Engineer: A tryptophan, the largest of the aromatic residues, sits on a strand of our target, an SH3 domain-containing protein.

The target sequence is: MVQGGRSEDVSNTNDTVSLQDIPEGSKVRLRSGAIAEVTANPRDGGWLFIRFLEHPDDPSKVGEDDMAFCTDVLAIV

The starting nanobody, numbered sequentially rather than by an antibody scheme, is: QLQLVESGGGLVQAGGSMRLSCAASRNLEIKVAGWHRQAPGKQRELVAKINRRGGDYADSVKGRFTISRDNTKNTVYLQMNSLKVEDTAVYYCAAPLRGEKDGYWGQGTQVTVSS

The two are predicted to dock like this:
């Protein structure tokens, strides 16, 4: 099998976060500025189940469950 | 043991409509759920999600697809209108299941849009 081209690092990058290997319990920063805990990871690299820990624009979201699209996850924190 | 079961898929002409259902096997509040799809040779993508605040959609389906839920029936729906050939995929329902470490998929339901 040939995996051509470059791949980005799966963790600790500035630009892209790979969702496939993020453990449950990890904290992620979202594009909205929110911080969330990963509550489940389907391990398909496309999205995560999360619970908000901090939400700068809407503090009433803290404690709510949601999904995060891969394009909305900026970093593991 | 909690299961998610998708139904409602099949063959439809372009421009048509179809509603998918995702039923949980026992009575519990569905707080967040989503519909994901995967076409052959493509990466799986989340197309719609629903939380306490309502639905949110991928750009490719916005305005055509509507996610909803009926917690009295433990069911999440995806109403798909104005279907296009590029909507052809296996559609999966996903929700976090209490007490489980992994996220959970149903078995998938095939949607095929013919021109």
């Amino acid at each position: 099998m040939v995996q051509g081209g470059r791949s980005e690092d799966v963790s600790n990058t500035n630009d892209t976060v790979s969702l496939q290997d993020i453990p449950e319990g990890s904290k992620v920063r979202l594009r909205s500025g929110a911080i969330a805990e990963v509550t489940a990871n389907p391990r398909d690299g496309g999205w995560l189940f999360i619970r908000f820990l901090e939400h700068p624009d809407d503090p009433s979201k803290v404690g709510e469950d949601d999904m995060a699209f891969c394009t909305d996850v900026l970093a593991i924190v | 043991q909690l299961q998610l079961v998708e139904s409602g898929g099949g063959l439809v002409q372009a421009g048509g409509s179809m509603r998918l259902s995702c039923a949980a096997s026992r009575n519990l509040e569905i707080k967040v759920a989503g519909w994901h799809r995967q076409a052959p040779g493509k990466q799986r993508e989340l197309v719609a999600k629903i939380n306490r605040r309502g639905g949110d959609y991928a750009d490719s389906v916005k305005g055509r697809f509507t996610i909803s839920r009926d917690n009295t029936k433990n069911t999440v729906y995806l109403q798909m209108n104005s279907l296009k050939v590029e909507d052809t995929a296996v559609y999966y329902c996903a929700a976090p299941l209490r007490g489980e470490k992994d996220g959970y998929w149903g078995q998938g339901t095939q949607v095929t849009v013919s021109s």

Analyst: All structures and binding outcomes here are computed predictions, not measurements. The starting nanobody has no reliable placement on the target, so its contacts are unknown.

Engineer: What happens with K49N, N51R and R52T in the binder's CDR2 loop, plus A95S in CDR3?

Analyst: The variant is predicted to diminish binding. Its placement is also uncertain, so contacts offer no explanation. The starting design remains the current lead.

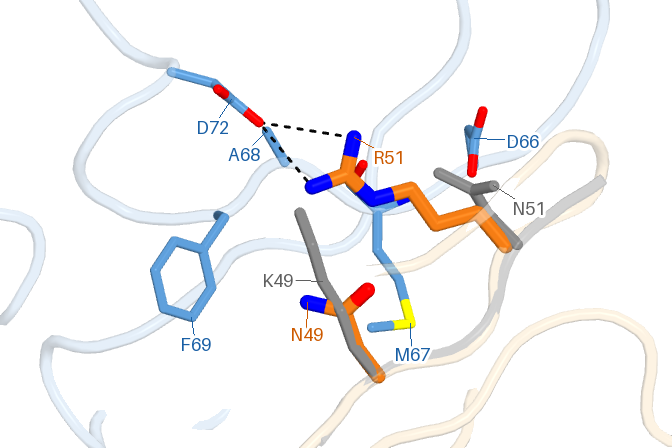
N51R and K49N near target Asp66 and Phe69, with the old binder overlaid on the new pose, old side chains gray, new ones orange and target residues blue. Here and below, any dashes link polar atoms that lie close in one sampled model; a bond that most other predictions lack is treated as absent in the text.

Engineer: And G34W in CDR1, with K49Y, and P96V and K101V in CDR3?

Analyst: The calculation disfavors them, again without a dependable pose to interpret.

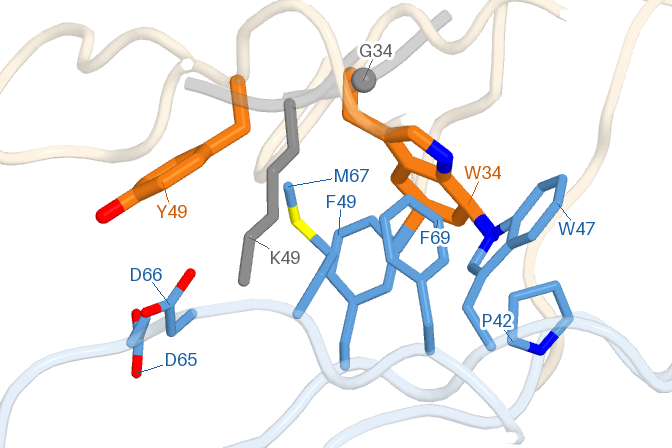
K49Y and G34W near target Trp47, Phe49 and Met67.

Engineer: What about V32I, R52K, G55T and P96K, spread across the three loops?

Analyst: This is predicted to boost binding and becomes the current lead. A pose emerges: binder Ile32 rests against target Phe49, Asp65, Asp66 and Met67, and Lys52 against target Glu64. Binder Lys96 meets target Phe49 and hydrogen-bonds to Thr39, while binder Thr55 makes no lasting contact. Packing against these strands may settle the binder, though no substitution is isolated.

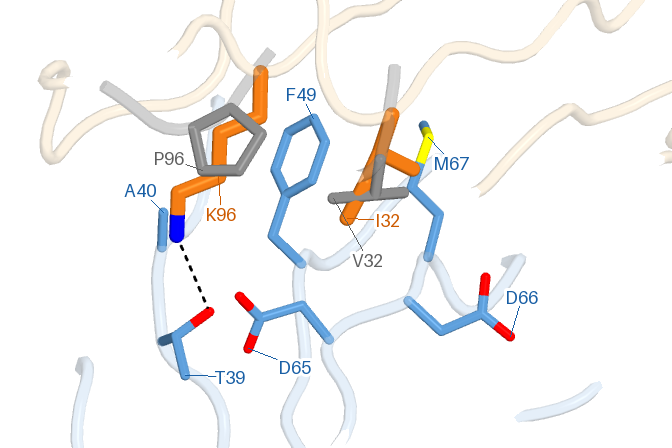
V32I and P96K with target Thr39, Phe49 and Met67.

Engineer: How do E29Y, K52R, D56R and G103N compare?

Analyst: Beforehand, binder Glu29 and Asp56 lack steady partners, Lys52 touches target Glu64, and Gly103 grazes target Ala40 and Phe49. The variant is strongly favored by the calculation and carried forward. Binder Arg52 and Arg56 form salt bridges with target Glu64 and Asp72, respectively, and Asn103 lies against target Ala40 and Phe49. Binder Tyr29 stays unengaged, and Lys96 loses its hydrogen bond. Better charge matching and fuller packing could both contribute.

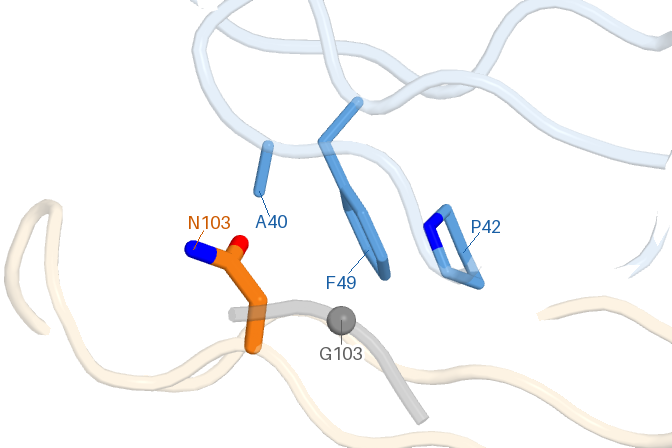
G103N with target Ala40, Pro42 and Phe49.

Engineer: Binder Leu97 in CDR3 has no steady target contact. What does L97A do?

Analyst: It is predicted to be beneficial and joins the current lead. Alanine has no partner either, and binder His36 loses contact with target Asp44 and Trp47. The contacts do not explain the gain.

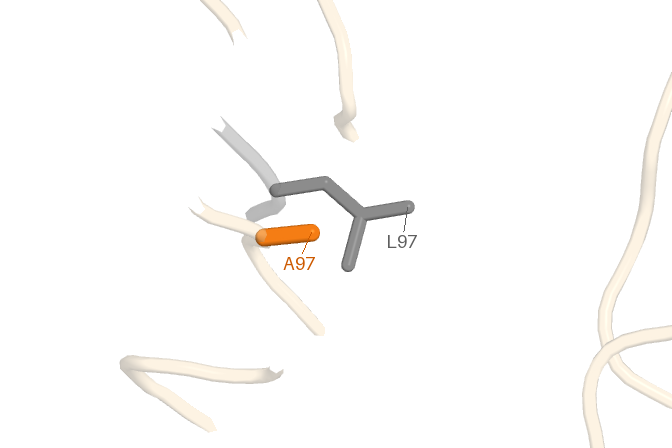
L97A, with no target residue near enough to draw.

Engineer: What of K31S, G34R, K49A and Y104N?

Analyst: Binder Lys31 pairs with target Asp65. Binder Lys49 pairs with target Asp66, lies along Trp47 and Met67, and hydrogen-bonds to the Met67 backbone. Binder Gly34 brushes target Trp47 and Met67, and Tyr104 brushes target Phe49. The variant is predicted to diminish binding sharply. No reliable pose remains, plausibly because salt bridges vanish while arginine crowds the glycine's space.

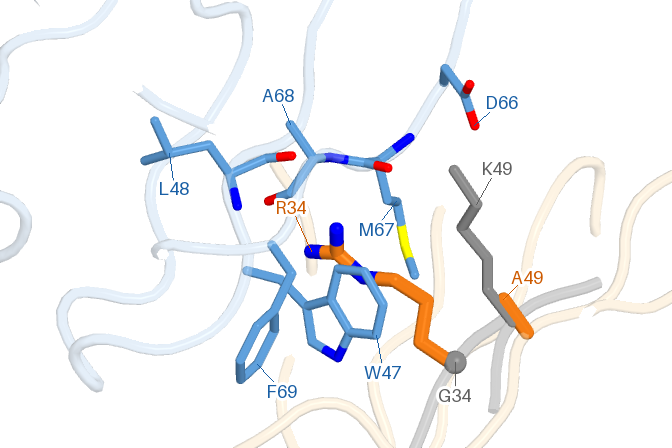
K49A and G34R, overlaid on the earlier pose, near target Trp47, Asp66 and Met67.

Engineer: And A95M with N103I?

Analyst: Binder Ala95 skims target Phe49 and Met67, while Asn103 meets target Ala40 and Phe49. The pair is heavily disfavored by the calculation. Placement becomes uncertain, perhaps because these hydrophobic side chains fit poorly.

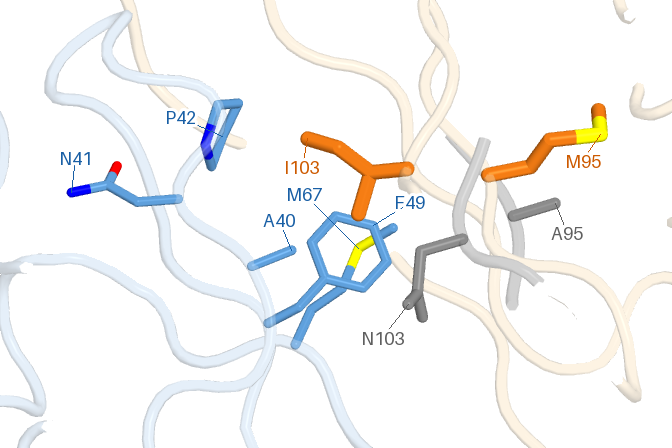
N103I and A95M near target Ala40, Phe49 and Met67.

Engineer: How about I32Y, A33M, K49Y and A94L?

Analyst: Binder Ile32 covers target Asp65 through Met67, Ala33 grazes target Met67, and Ala94 and Lys49 share target Trp47 and Met67. The predicted effect is strongly deleterious. In a different pose, binder Tyr32 reaches target Phe49, Leu94 only brushes it, and binder Met33 is unengaged. Binder Tyr49 hydrogen-bonds to target Asp44, but the Asp66 salt bridge is gone. Added bulk probably forces the rearrangement.

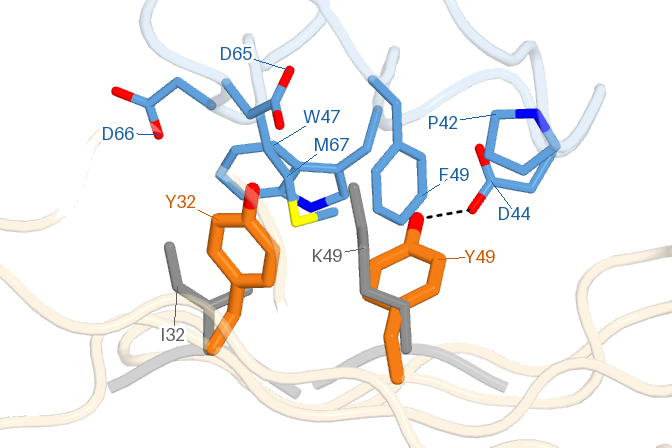
K49Y and I32Y near target Asp44, Trp47 and Phe49, with the old binder overlaid on the new pose.

Engineer: What do G34F and N103A give?

Analyst: Binder Gly34 lightly touches target Trp47 and Met67, and Asn103 rests on target Ala40 and Phe49. The calculation strongly disfavors this variant. Binder Phe34 contacts target Phe49, Asp66 and Met67, while Ala103 keeps only target Phe49. The pose shifts and binder Ile32 loses target Asp66 and Met67, suggesting that the ring displaces existing packing.

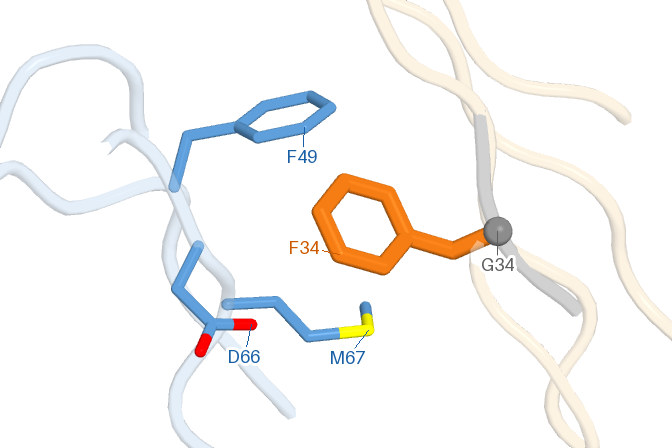
G34F near target Phe49, Asp66 and Met67, with the old binder overlaid on the new pose.

Engineer: And I32Y, K49R, R53T and A94L?

Analyst: Binder Arg53 forms salt bridges with target Asp58 and Glu64, hydrogen-bonds to Ser60 and leans on Lys61. The other replaced residues all touch target Met67. This is predicted to diminish binding greatly, leaving no trustworthy pose. Lost charge pairing and central crowding are both plausible causes.

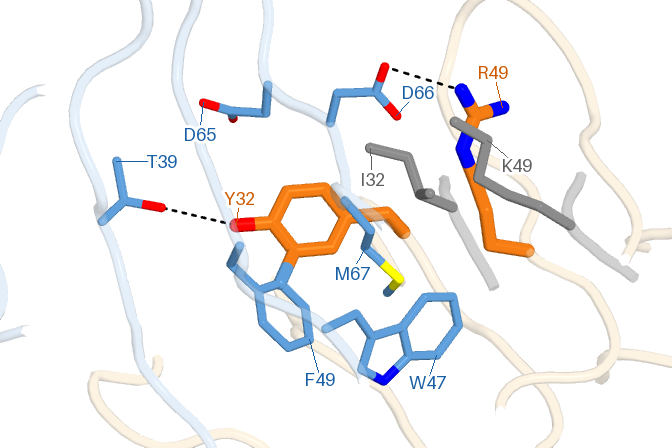
I32Y and K49R near target Trp47, Asp66 and Met67.

Engineer: What follows from K49I, A95W, N103V and Y104Q?

Analyst: Binder Lys49 holds target Asp66, while the three CDR3 residues border target Phe49. The set is predicted to be highly deleterious and cannot be placed reliably. Isoleucine cannot form the lysine's salt bridge, which may be part of the cost.

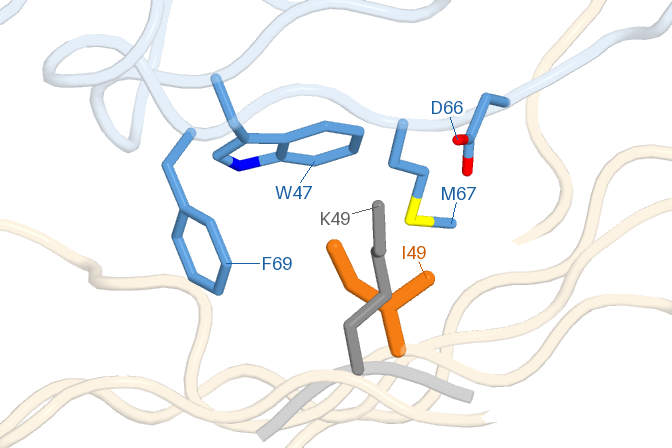
K49I near target Trp47, Asp66 and Met67.

Engineer: What about I32V, R56N, K96Y and N103G?

Analyst: Binder Ile32 and Lys96 both touch target Asp65, binder Lys96 and Asn103 meet target Phe49, and Arg56 pairs with target Asp72. The variant is disfavored by a wide computed margin. Binder Val32 retains its predecessor's contacts and adds target Phe49, and Tyr96 covers target Thr39, Ala40 and Phe49. However, binder Asn56 loses the salt bridge and Gly103 makes only glancing contact, which may outweigh the new packing.

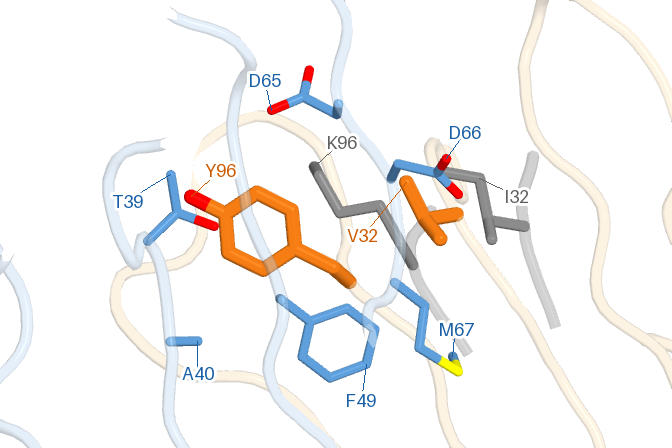
I32V and K96Y with target Thr39, Phe49 and Asp65.

Engineer: And L28I with R56K?

Analyst: Binder Leu28 in CDR1 has no steady partner, while Arg56 pairs with target Asp72. The calculation favors this variant, making it the current lead. Binder Lys56 preserves the salt bridge, Ile28 remains unengaged, and His36 gains contact with target Gly46. Neither substitution can be credited alone.

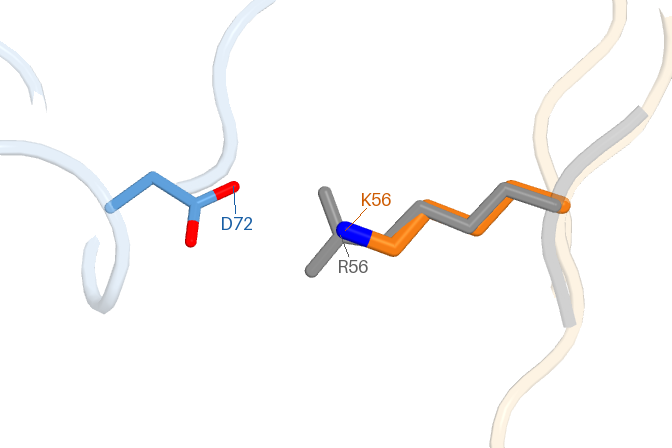
R56K with target Asp72.

Engineer: How do A33V, R53L, A95V and Y104W fare?

Analyst: Binder Arg53 bridges target Asp58 and Glu64, and the others just brush target Met67 or Phe49. The combination is predicted to diminish binding severely. No dependable pose survives, possibly because leucine cannot pair with those acids and the other side chains grow.

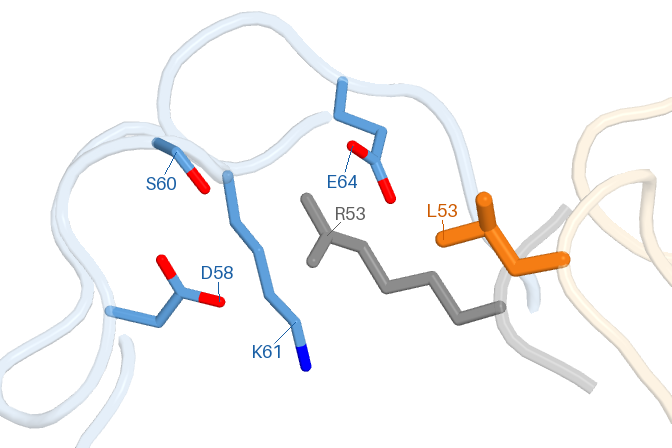
R53L, overlaid on the earlier pose, near target Asp58, Ser60, Lys61 and Glu64.

Engineer: What of I32V, G34P, K49D and N103P?

Analyst: Binder Ile32, Gly34 and Lys49 gather around target Met67, with the lysine paired to target Asp66, and Asn103 meets target Ala40 and Phe49. The prediction is strongly deleterious, with placement unresolved. Aspartate may repel target Asp66, and prolines may distort the binder's backbone.

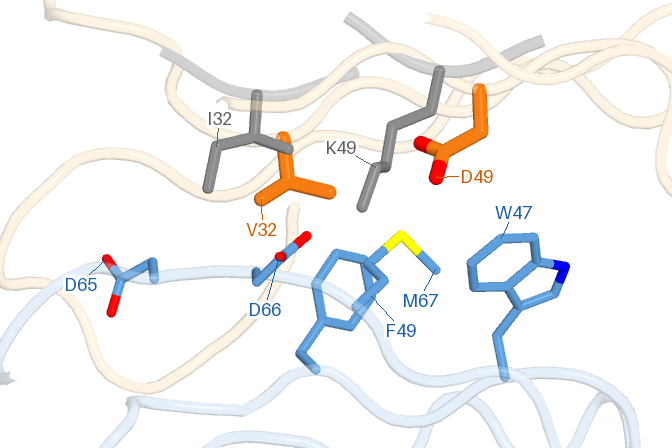
I32V and K49D near target Trp47, Asp66 and Met67.

Engineer: And A33V, G34W, K56R and E100Q?

Analyst: Binder Ala33 and Gly34 graze target Met67, Lys56 pairs with target Asp72, and Glu100 with target Arg51. The calculation heavily disfavors the variant. Binder Trp34 contacts target Phe49 and Met67 and hydrogen-bonds to Asp66, but the other new residues lack steady partners. The pose shifts and binder Ile32 loses packing, as with G34F. Since binder Arg56 pairs with target Asp72 in an earlier lead, bulk at position 34 is the likelier problem.

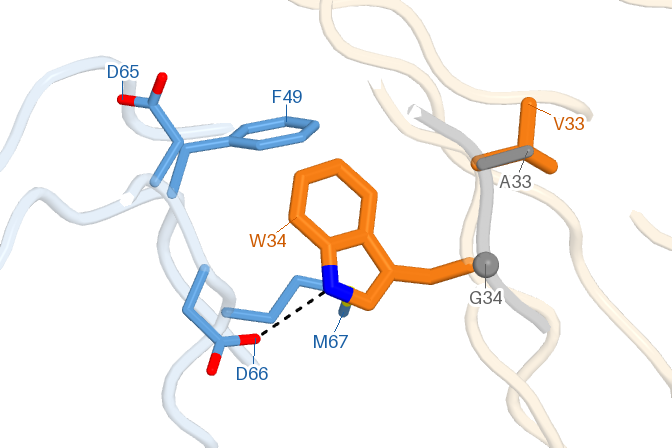
G34W and A33V near target Phe49, Asp66 and Met67, with the old binder overlaid on the new pose.

Engineer: Binder Asn103 rests on target Ala40 and Phe49. What does N103Q do?

Analyst: It is predicted to diminish binding. Glutamine keeps those partners, but binder Ala94 loses target Met67, and Glu100 loses its salt bridge to target Arg51. The extra length may nudge CDR3 out of position.

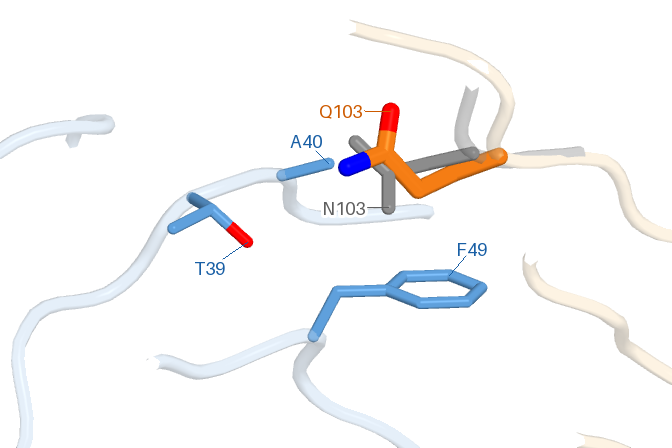
N103Q with target Thr39, Ala40 and Phe49.

Engineer: Which design comes out best overall?

Analyst: The lead that gains L28I and R56K. Relative to the start, it carries L28I, E29Y, V32I, G55T, D56K, P96K, L97A and G103N. It has a confidently modelled interface and is predicted to bind far better.

Its sequence is: QLQLVESGGGLVQAGGSMRLSCAASRNIYIKIAGWHRQAPGKQRELVAKINRRGTKYADSVKGRFTISRDNTKNTVYLQMNSLKVEDTAVYYCAAKARGEKDNYWGQGTQVTVSS

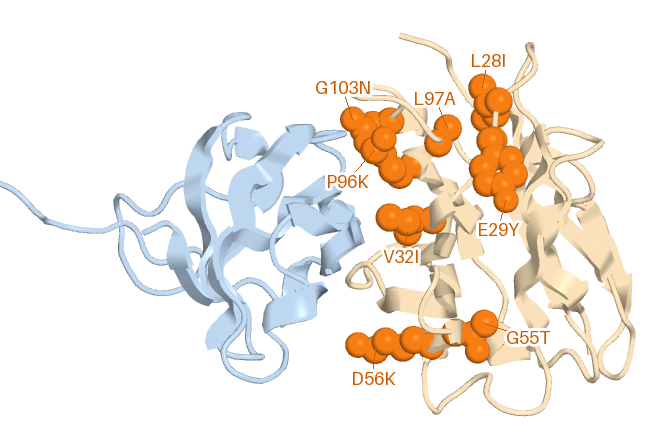
The final complex, with the target pale blue, the binder pale orange and side chains that differ from the start as orange spheres.

Engineer: So what does this target want from a binder?

Analyst: The predictions favor compact packing over target Trp47, Phe49 and Met67, supplied by binder Ile32, Ala94, Lys96 and Asn103, with framework Leu46 and Trp105. Around that patch they favor complementary charges: binder Lys49 against target Asp66, Arg52 and Arg53 against target Glu64, Lys56 against target Asp72, and Glu100 against target Arg51.

They disfavor lengthening binder Asn103 to glutamine. Variants that replace binder Gly34, Lys49 or Arg53, or enlarge Ala33, Ala94 or Ala95, also fare worse, although those substitutions always come with others. The favored pattern is small side chains near the hydrophobic center and a positively charged CDR2 facing the target's acids.